# Reading a nanobody interface, swap by swap

The target, 6-carboxy-5,6,7,8-tetrahydropterin synthase: MSTTKSGVYELVQTVRFESARRLPRTPPSHPCHNVYGLAFYLDIHVEGRLDPATGWVFDFAEIDRAMKPLRDRIDHHYLNDIEGLDNPTSEVLVTWIWDHLKPALPGLTQLILKENDVSRVIYRG

The starting nanobody: QVQLVESGGGLVQPGGSLRLSCVASGFTFTSYTDNWFRQAPGKEREFVAGVFPRSGSTYYADSVKGRFTVSRDDAKNTVYLQMNSLKPEDTGVYYCKRDDKDTRESLWGQGTQVTVSS

The predicted pose of the binder on its target:
């Protein structure tokens, strides 16, 4: 039995990106049925133990490095042209990001995707 | 007063070209995306092409890829749509729309008619 309380920490990095999309499965009268641009804020949660040699869990730059290829595909892009994002609700988008990010970032525990100040989608895999 | 005004529409034969302009005035938006739409009689407005500010990245409906080019001139606050290899199916009223990416406010222009017929 270990008596050591582990220094388990959750690191959170926020990434902003701007995309265009439409939600084709909404009624034609719905505002999102036509293409529009919006900003997203994504909180990326990574869990880990403190590294005694450095005093941190790991470098936040690793989160940015893992996210960069995905950000390059979605930032300033029309989401509906991307494979797997033909109906890019926040739920579909956050799941798509998880599936591509998790292999590069095994400590990933949670994504929070925000389109505005009042609503968010939380996905834990 | 904030407004978008389209111009450059007209009658053209199949295979021809037209260049549409959308002039924006009175805007104080700091972050926005511009899109072109079209509407044929009796049909819903459909997306044609869009462009991001600053980066200038563009995106297109499948039906116009390779034939249409959207661009913007930030100094003139103008968005262009170059339409080449026009087909009768491209006939409709063309609208520009500007969306603020943070507030989701949007504004439409009044439209300009494009007719492609022999």
């Amino acid at each position: 039995m270990s008596t050591t309380k582990s220094g388990v920490y959750e690191l959170v990095q926020t990434v902003r990106f701007e995309s265009a999309r439409r939600l084709p499965r909404t009624p034609p009268s719905h505002p999102c049925h036509n293409v529009y641009g919006l900003a997203f804020y994504l909180d990326i949660h990574v869990e880990g133990r403190l590294d005694p040699a450095t005093g941190w869990v790991f470098d936040f730059a690793e989160i940015d490095r893992a996210m960069k290829p995905l950000r390059d595909r979605i930032d300033h892009h029309y989401l509906n042209d991307i494979e797997g994002l033909d109906n890019p609700t926040s739920e579909v988008l956050v799941t798509w990001i998880w599936d591509h990010l998790k292999p590069a970032l095994p400590g990933l525990t949670q994504l929070i995707l925000k389109e505005n100040d009042v609503s968010r989608v939380i996905y834990r895999g | 007063q904030v407004q978008l005004v389209e111009s450059g529409g007209g009658l053209v034969q199949p295979g021809g070209s037209l260049r549409l302009s959308c002039v924006a005035s009175g805007f104080t938006f700091t972050s926005y995306t511009d899109n072109w739409f079209r509407q044929a009689p009796g049909k819903e407005r459909e997306f044609v092409a869009g462009v991001f500010p600053r980066s200038g990245s563009t995106y297109y409906a499948d039906s116009v890829k390779g034939r249409f080019t959207v661009s913007r001139d930030d100094a003139k606050n103008t968005v262009y749509l170059q339409m080449n290899s026009l087909k009768p199916e491209d006939t409709g009223v063309y609208y520009c729309k500007r969306d603020d990416k943070d507030t989701r406010e949007s504004l439409w222009g009044q439209g300009t008619q494009v007719t492609v017929s022999s």

The site spans target strand residues Arg16, Glu18 to Arg21 and Tyr36 to Ala39, loop residues Asn34, Val35, His76 to Tyr78, Glu115 and Asn116, and helical Asp81. Every structure and outcome here is computed, not measured in a laboratory.

Swaps are always in the binder, which is numbered sequentially rather than by an antibody scheme. Each variant is built from, and compared with, the best design so far: the incumbent.

## 1. Phe52Ser and Ser57Arg

In CDR2, Phe52 rests against the target's Ser19, Ala20, His76 and His77, and Ser57 against His76. What follows from shrinking one and enlarging the other?

Result: The modelled interface deteriorates sharply, with no reliable pose. Losing the ring is a plausible cause, but the swaps cannot be separated.

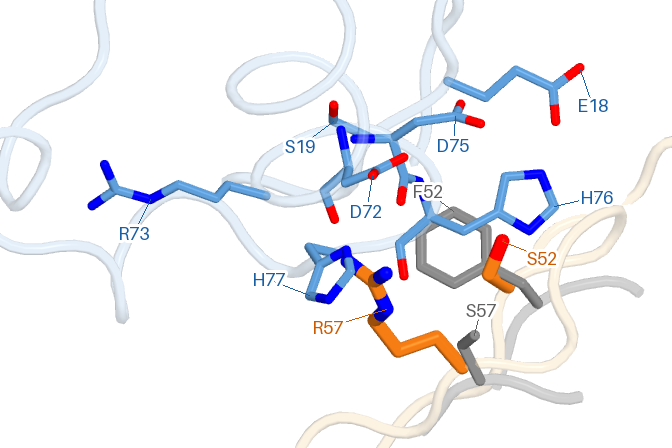
Phe52Ser and Ser57Arg on the earlier pose near target Ser19, His76 and His77, with old side chains gray, new ones orange and target residues blue. In every panel, a dashed line is a polar contact in that particular model; the text follows the consensus of the predictions, so the two can differ.

## 2. Ser31Gln, Ser57His and Asp99Val

Ser31 in CDR1 grazes target Glu18, Ser57 meets target His76, and Asp99 in CDR3 lies against target Tyr36. How does changing all three fare?

Result: The combination is computed to be highly unfavorable. The binder cannot be placed with confidence, and no single swap can be blamed.

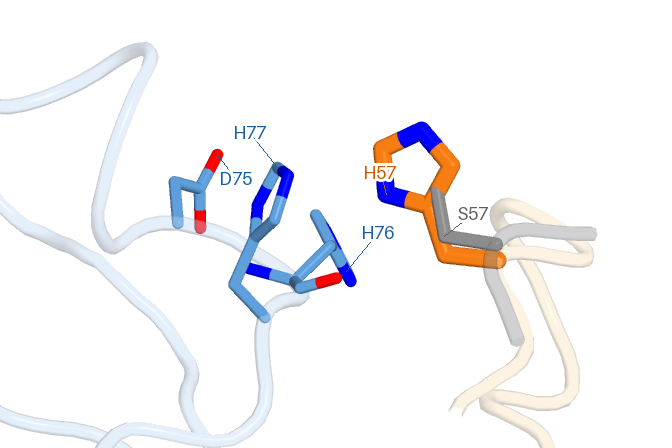
Ser57His beside target Asp75, His76 and His77.

## 3. Lys97Arg

Lys97, at the base of CDR3, hydrogen-bonds to the backbone of target Val35. Can another positive residue stand in?

Result: The modelled interface deteriorates, and the pose becomes uncertain. Arginine's broad guanidinium group may fit poorly where lysine's compact amine reaches the backbone.

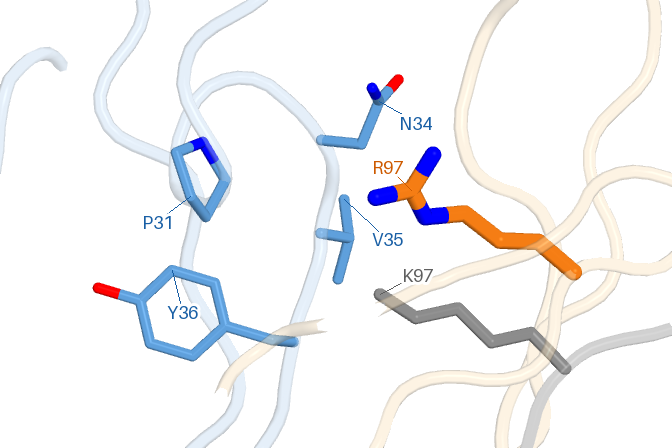
Lys97Arg near target Asn34, Val35 and Tyr36.

## 4. Ser31Arg and Asp99Glu

Ser31 only brushes target Glu18, while Asp99 contacts target Tyr36. What do longer, charged side chains do here?

Result: This pair is computed to be strongly unfavorable. Arginine could in principle pair with Glu18, but no dependable pose emerges to show that or explain the decline.

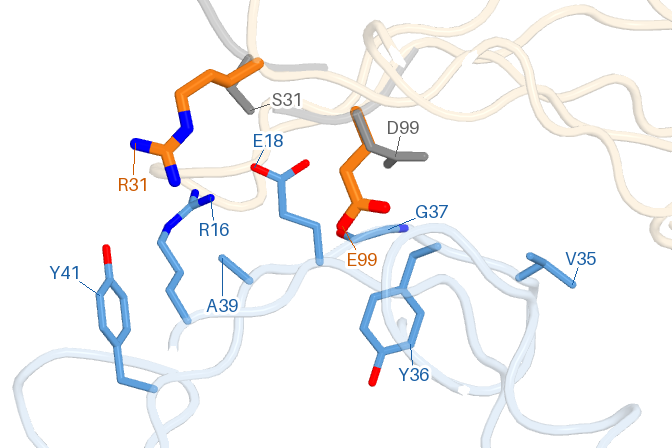
Ser31Arg and Asp99Glu on the earlier pose, near target Glu18 and Tyr36.

## 5. Phe52Arg

Phe52 bridges the target's Ser19–Ala20 strand and His76–His77 loop. Does arginine suit that space?

Result: On its own, this swap makes the modelled interface deteriorate severely, leaving no trustworthy pose. A flexible, charged chain probably cannot reproduce the ring's packing.

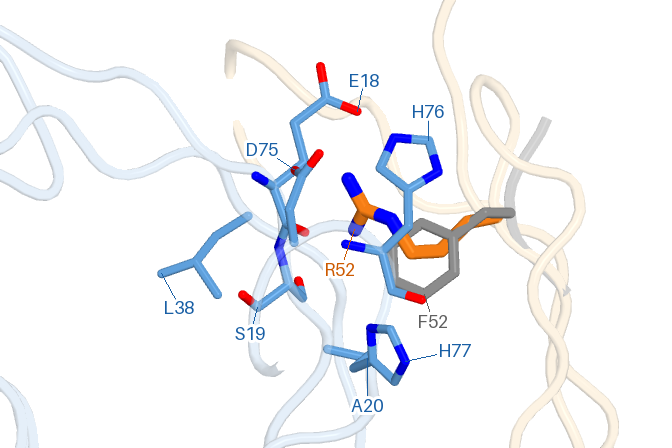
Phe52Arg on the earlier pose, among target Ser19, Ala20, His76 and His77.

## 6. Tyr59Gln

Tyr59 in CDR2 leans on target Ala20 and Tyr78. What happens when it stays polar but gives up its ring?

Result: Glutamine is computed to be very unfavorable, and the placement becomes unreliable. The broad aromatic surface likely supplies packing that an amide cannot.

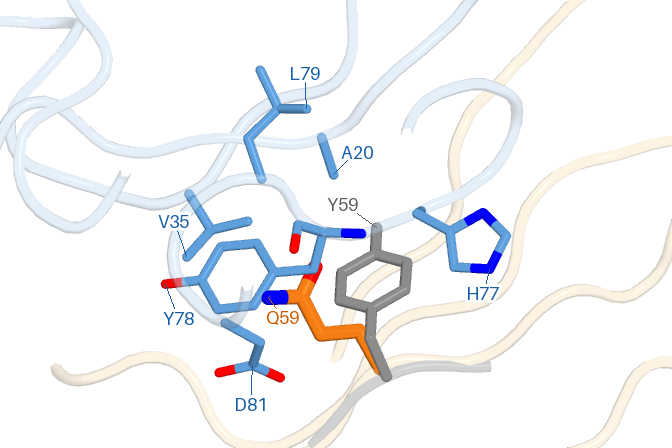
Tyr59Gln on the earlier pose, near target Ala20 and Tyr78.

## 7. Phe52Trp, Arg54Lys and Tyr59Val

Phe52 and Tyr59 flank target Ala20, while Arg54 lightly touches target Glu18 and His76. How does this reshaped CDR2 compare?

Result: The modelled interface deteriorates greatly, without a credible pose. Both packing rings change at once, so tryptophan is not judged alone.

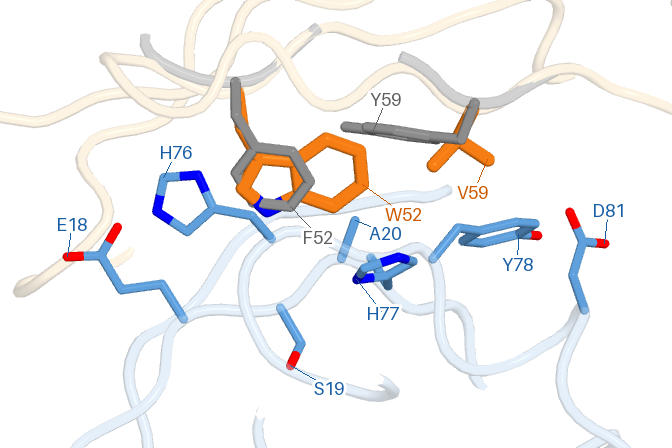
Phe52Trp and Tyr59Val on the earlier pose, near target Ala20, His76 and Tyr78.

## 8. Phe52Leu

Phe52 contacts target Ser19, Ala20 and the neighboring histidines. Is a hydrophobic side chain enough?

Result: Leucine is computed to be highly unfavorable, and no firm pose remains. Together with the arginine variant, this suggests that the ring's size and flat shape matter.

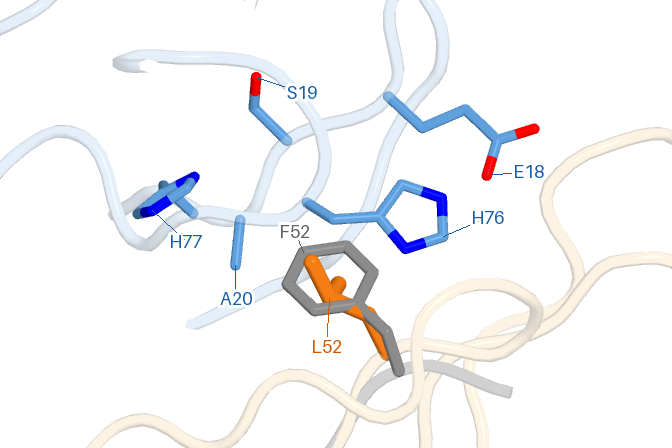
Phe52Leu on the earlier pose, among target Ser19, Ala20, His76 and His77.

## 9. Asp99Thr and Asp100Lys

Asp99 sits against target Tyr36, and Asp100 skims target Gly37. What comes of making CDR3 more positive?

Result: The modelled interface deteriorates steeply. With no convincing pose, the contacts offer no explanation, and the starting design remains the incumbent.

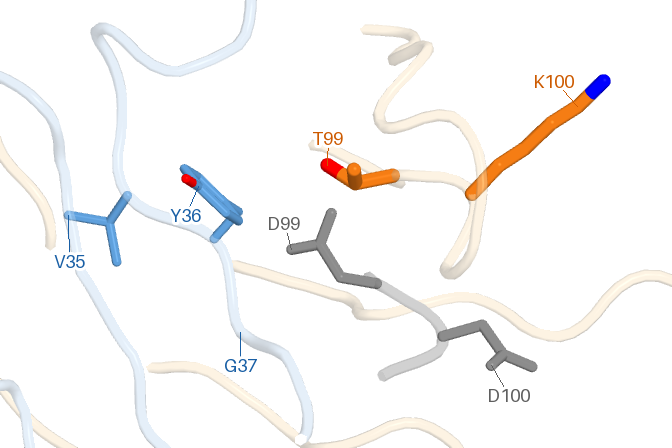
Asp99Thr and Asp100Lys beside target Val35, Tyr36 and Gly37.

## 10. Lys101Glu

Lys101 in CDR3 contacts target Leu38, forms a salt bridge with Glu18, and hydrogen-bonds backbone to backbone with Ala39. What does reversing its charge do?

Result: The modelled interface improves, making this variant the incumbent. Glu101 only grazes target Ala39 and Asn116, but the pose shifts. Binder Thr33 now bonds to the backbone of target Gly37, and Phe52 reaches target Glu18 and Gly37 while leaving His77. Binder Ser55 loses target His76. The gain may come from this repositioning rather than from glutamate's own contacts.

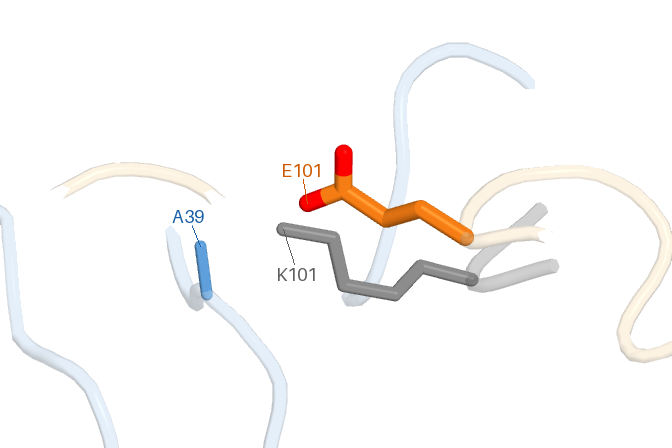
Lys101Glu near target Ala39, with the old binder laid onto the new pose.

## 11. Arg54Leu

In the incumbent, Arg54 contacts target Ala39, makes a backbone hydrogen bond to Glu18, and forms a salt bridge with Asp117. How does a nonpolar replacement fare?

Result: The swap is computed to be unfavorable. Leu54 keeps the backbone bond and lies against target Arg16, Glu18 and Ala39, while binder Ser57 loses target His76. The added packing apparently does not repay the missing salt bridge.

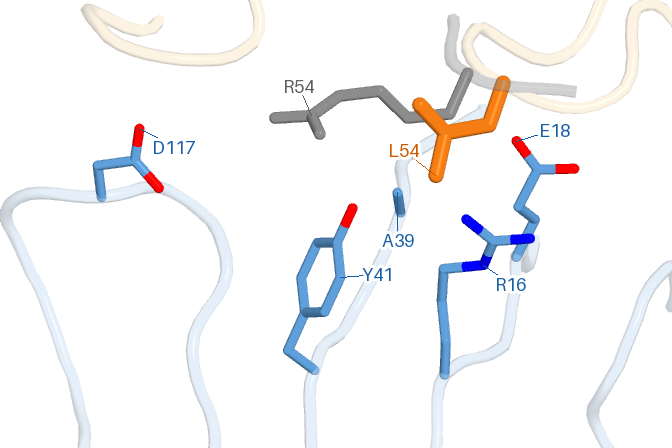
Arg54Leu among target Arg16, Glu18, Ala39 and Asp117.

## 12. Ser57Thr and Asp99Asn

Ser57 touches and hydrogen-bonds to target His76; Asp99 now scarcely meets target Tyr36. What do two conservative swaps bring?

Result: The pair is computed to be favorable and joins Glu101 in the incumbent. Thr57 contacts His76 without the hydrogen bond, and Asn99 bonds to the backbone of target Pro31.

Binder Glu101 gains a bond to target Ala39's backbone, although Thr33 loses its bond to target Gly37. Binder Arg104 trades packing on target Cys32 and Tyr36 for a salt bridge with Glu115 and a hydrogen bond to Ser119. Asparagine can donate to a backbone carbonyl where aspartate cannot, which may help, but neither swap is isolated.

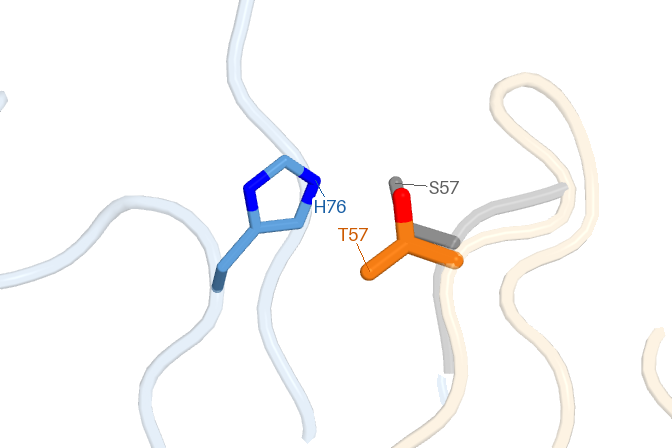
Ser57Thr beside target His76.

## 13. Phe29Ser, Glu101Met and Ser106Pro

Phe29 in CDR1 has no steady target contact. In CDR3, Glu101 hydrogen-bonds with target Ala39 and Asn116, and Ser106 touches target Pro31. How do these swaps combine?

Result: The modelled interface improves, and all three pass into the incumbent. The pose shifts again. Met101 lies along target Glu18, Ser19, Gly37 and Leu38, pairing its backbone with Ala39's. Ser29 and Pro106 make no lasting contact.

Binder Ser31 bonds to target Glu18, binder Arg45 makes a backbone bond to target Asn34, and Phe52 returns from target Glu18 and Gly37 to His77. Methionine's flexible, nonpolar chain plausibly suits these strands, though its companions could act indirectly.

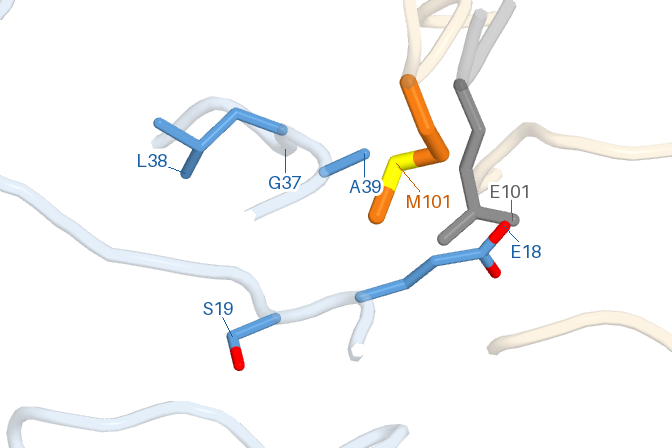
Glu101Met among target Glu18, Ser19, Gly37, Leu38 and Ala39, with the old binder laid onto the new pose.

## 14. Thr33Ser and Phe52Tyr

Thr33 in CDR1 just brushes target Gly37, and Phe52 nestles against target Ser19, Ala20, His76 and His77. What if one loses a methyl and the other gains a hydroxyl?

Result: The modelled interface deteriorates drastically, and no pose is dependable. The hydroxyl may crowd a snug site, but Thr33Ser could also contribute.

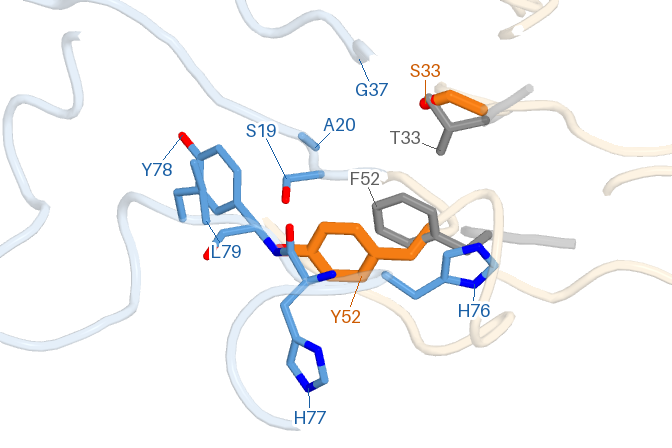
Thr33Ser and Phe52Tyr on the earlier pose, near target Ala20, Gly37 and His77.

## 15. Asn99Gln

Asn99 now rests on target Tyr36 and Gly37 and bonds to Gly37's backbone. Does an extra methylene matter?

Result: The longer amide is computed to be strongly unfavorable. Gln99 keeps only the Tyr36 contact, and binder Arg45 loses its bond to target Asn34. Glutamine probably overshoots the backbone that asparagine reaches.

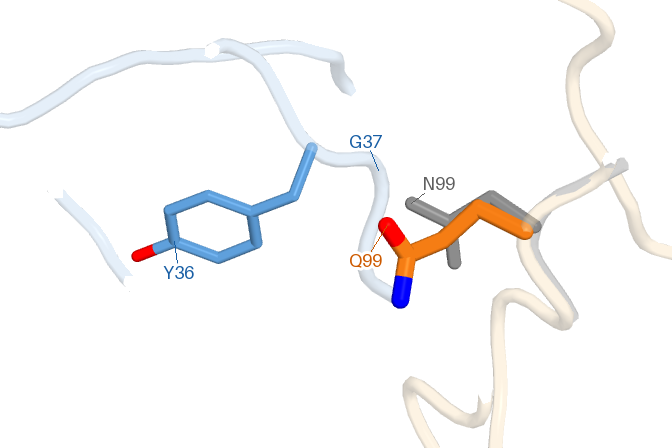
Asn99Gln beside target Tyr36 and Gly37.

## What the predictions favor

Variant 13 is the best overall, with a confidently modelled interface far better than the start. It carries Phe29Ser, Ser57Thr, Asp99Asn, Lys101Met and Ser106Pro.

Its sequence: QVQLVESGGGLVQPGGSLRLSCVASGFTSTSYTDNWFRQAPGKEREFVAGVFPRSGTTYYADSVKGRFTVSRDDAKNTVYLQMNSLKPEDTGVYYCKRNDMDTREPLWGQGTQVTVSS

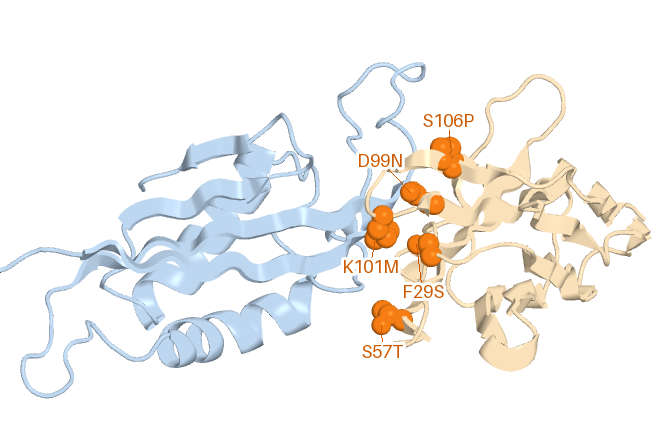
The final complex, with the target pale blue, the binder pale orange and side chains that differ from the start as orange spheres.

The predictions favor aromatic packing around target Ala20: binder Phe52 toward His76 and His77, and Tyr59 toward Tyr78. Along the target's Val35–Ala39 stretch, they favor well-sized backbone partners, Lys97 and the short amide of Asn99. Met101 adds uncharged packing there, though it and the small Thr57 are only tested alongside other swaps.

Other binder contacts are modelled but never varied: framework Phe37 and Phe47 cover target Val35, while Lys65, Asp102 and Arg104 form salt bridges with target Asp81, Arg16 and Glu115, respectively.

The predictions discourage replacing the rings at binder positions 52 and 59, enlarging Lys97, lengthening Asn99 and, in at least one pose, making Arg54 nonpolar. Chemical similarity is no guarantee against this target, where reach and shape appear to count as much as charge.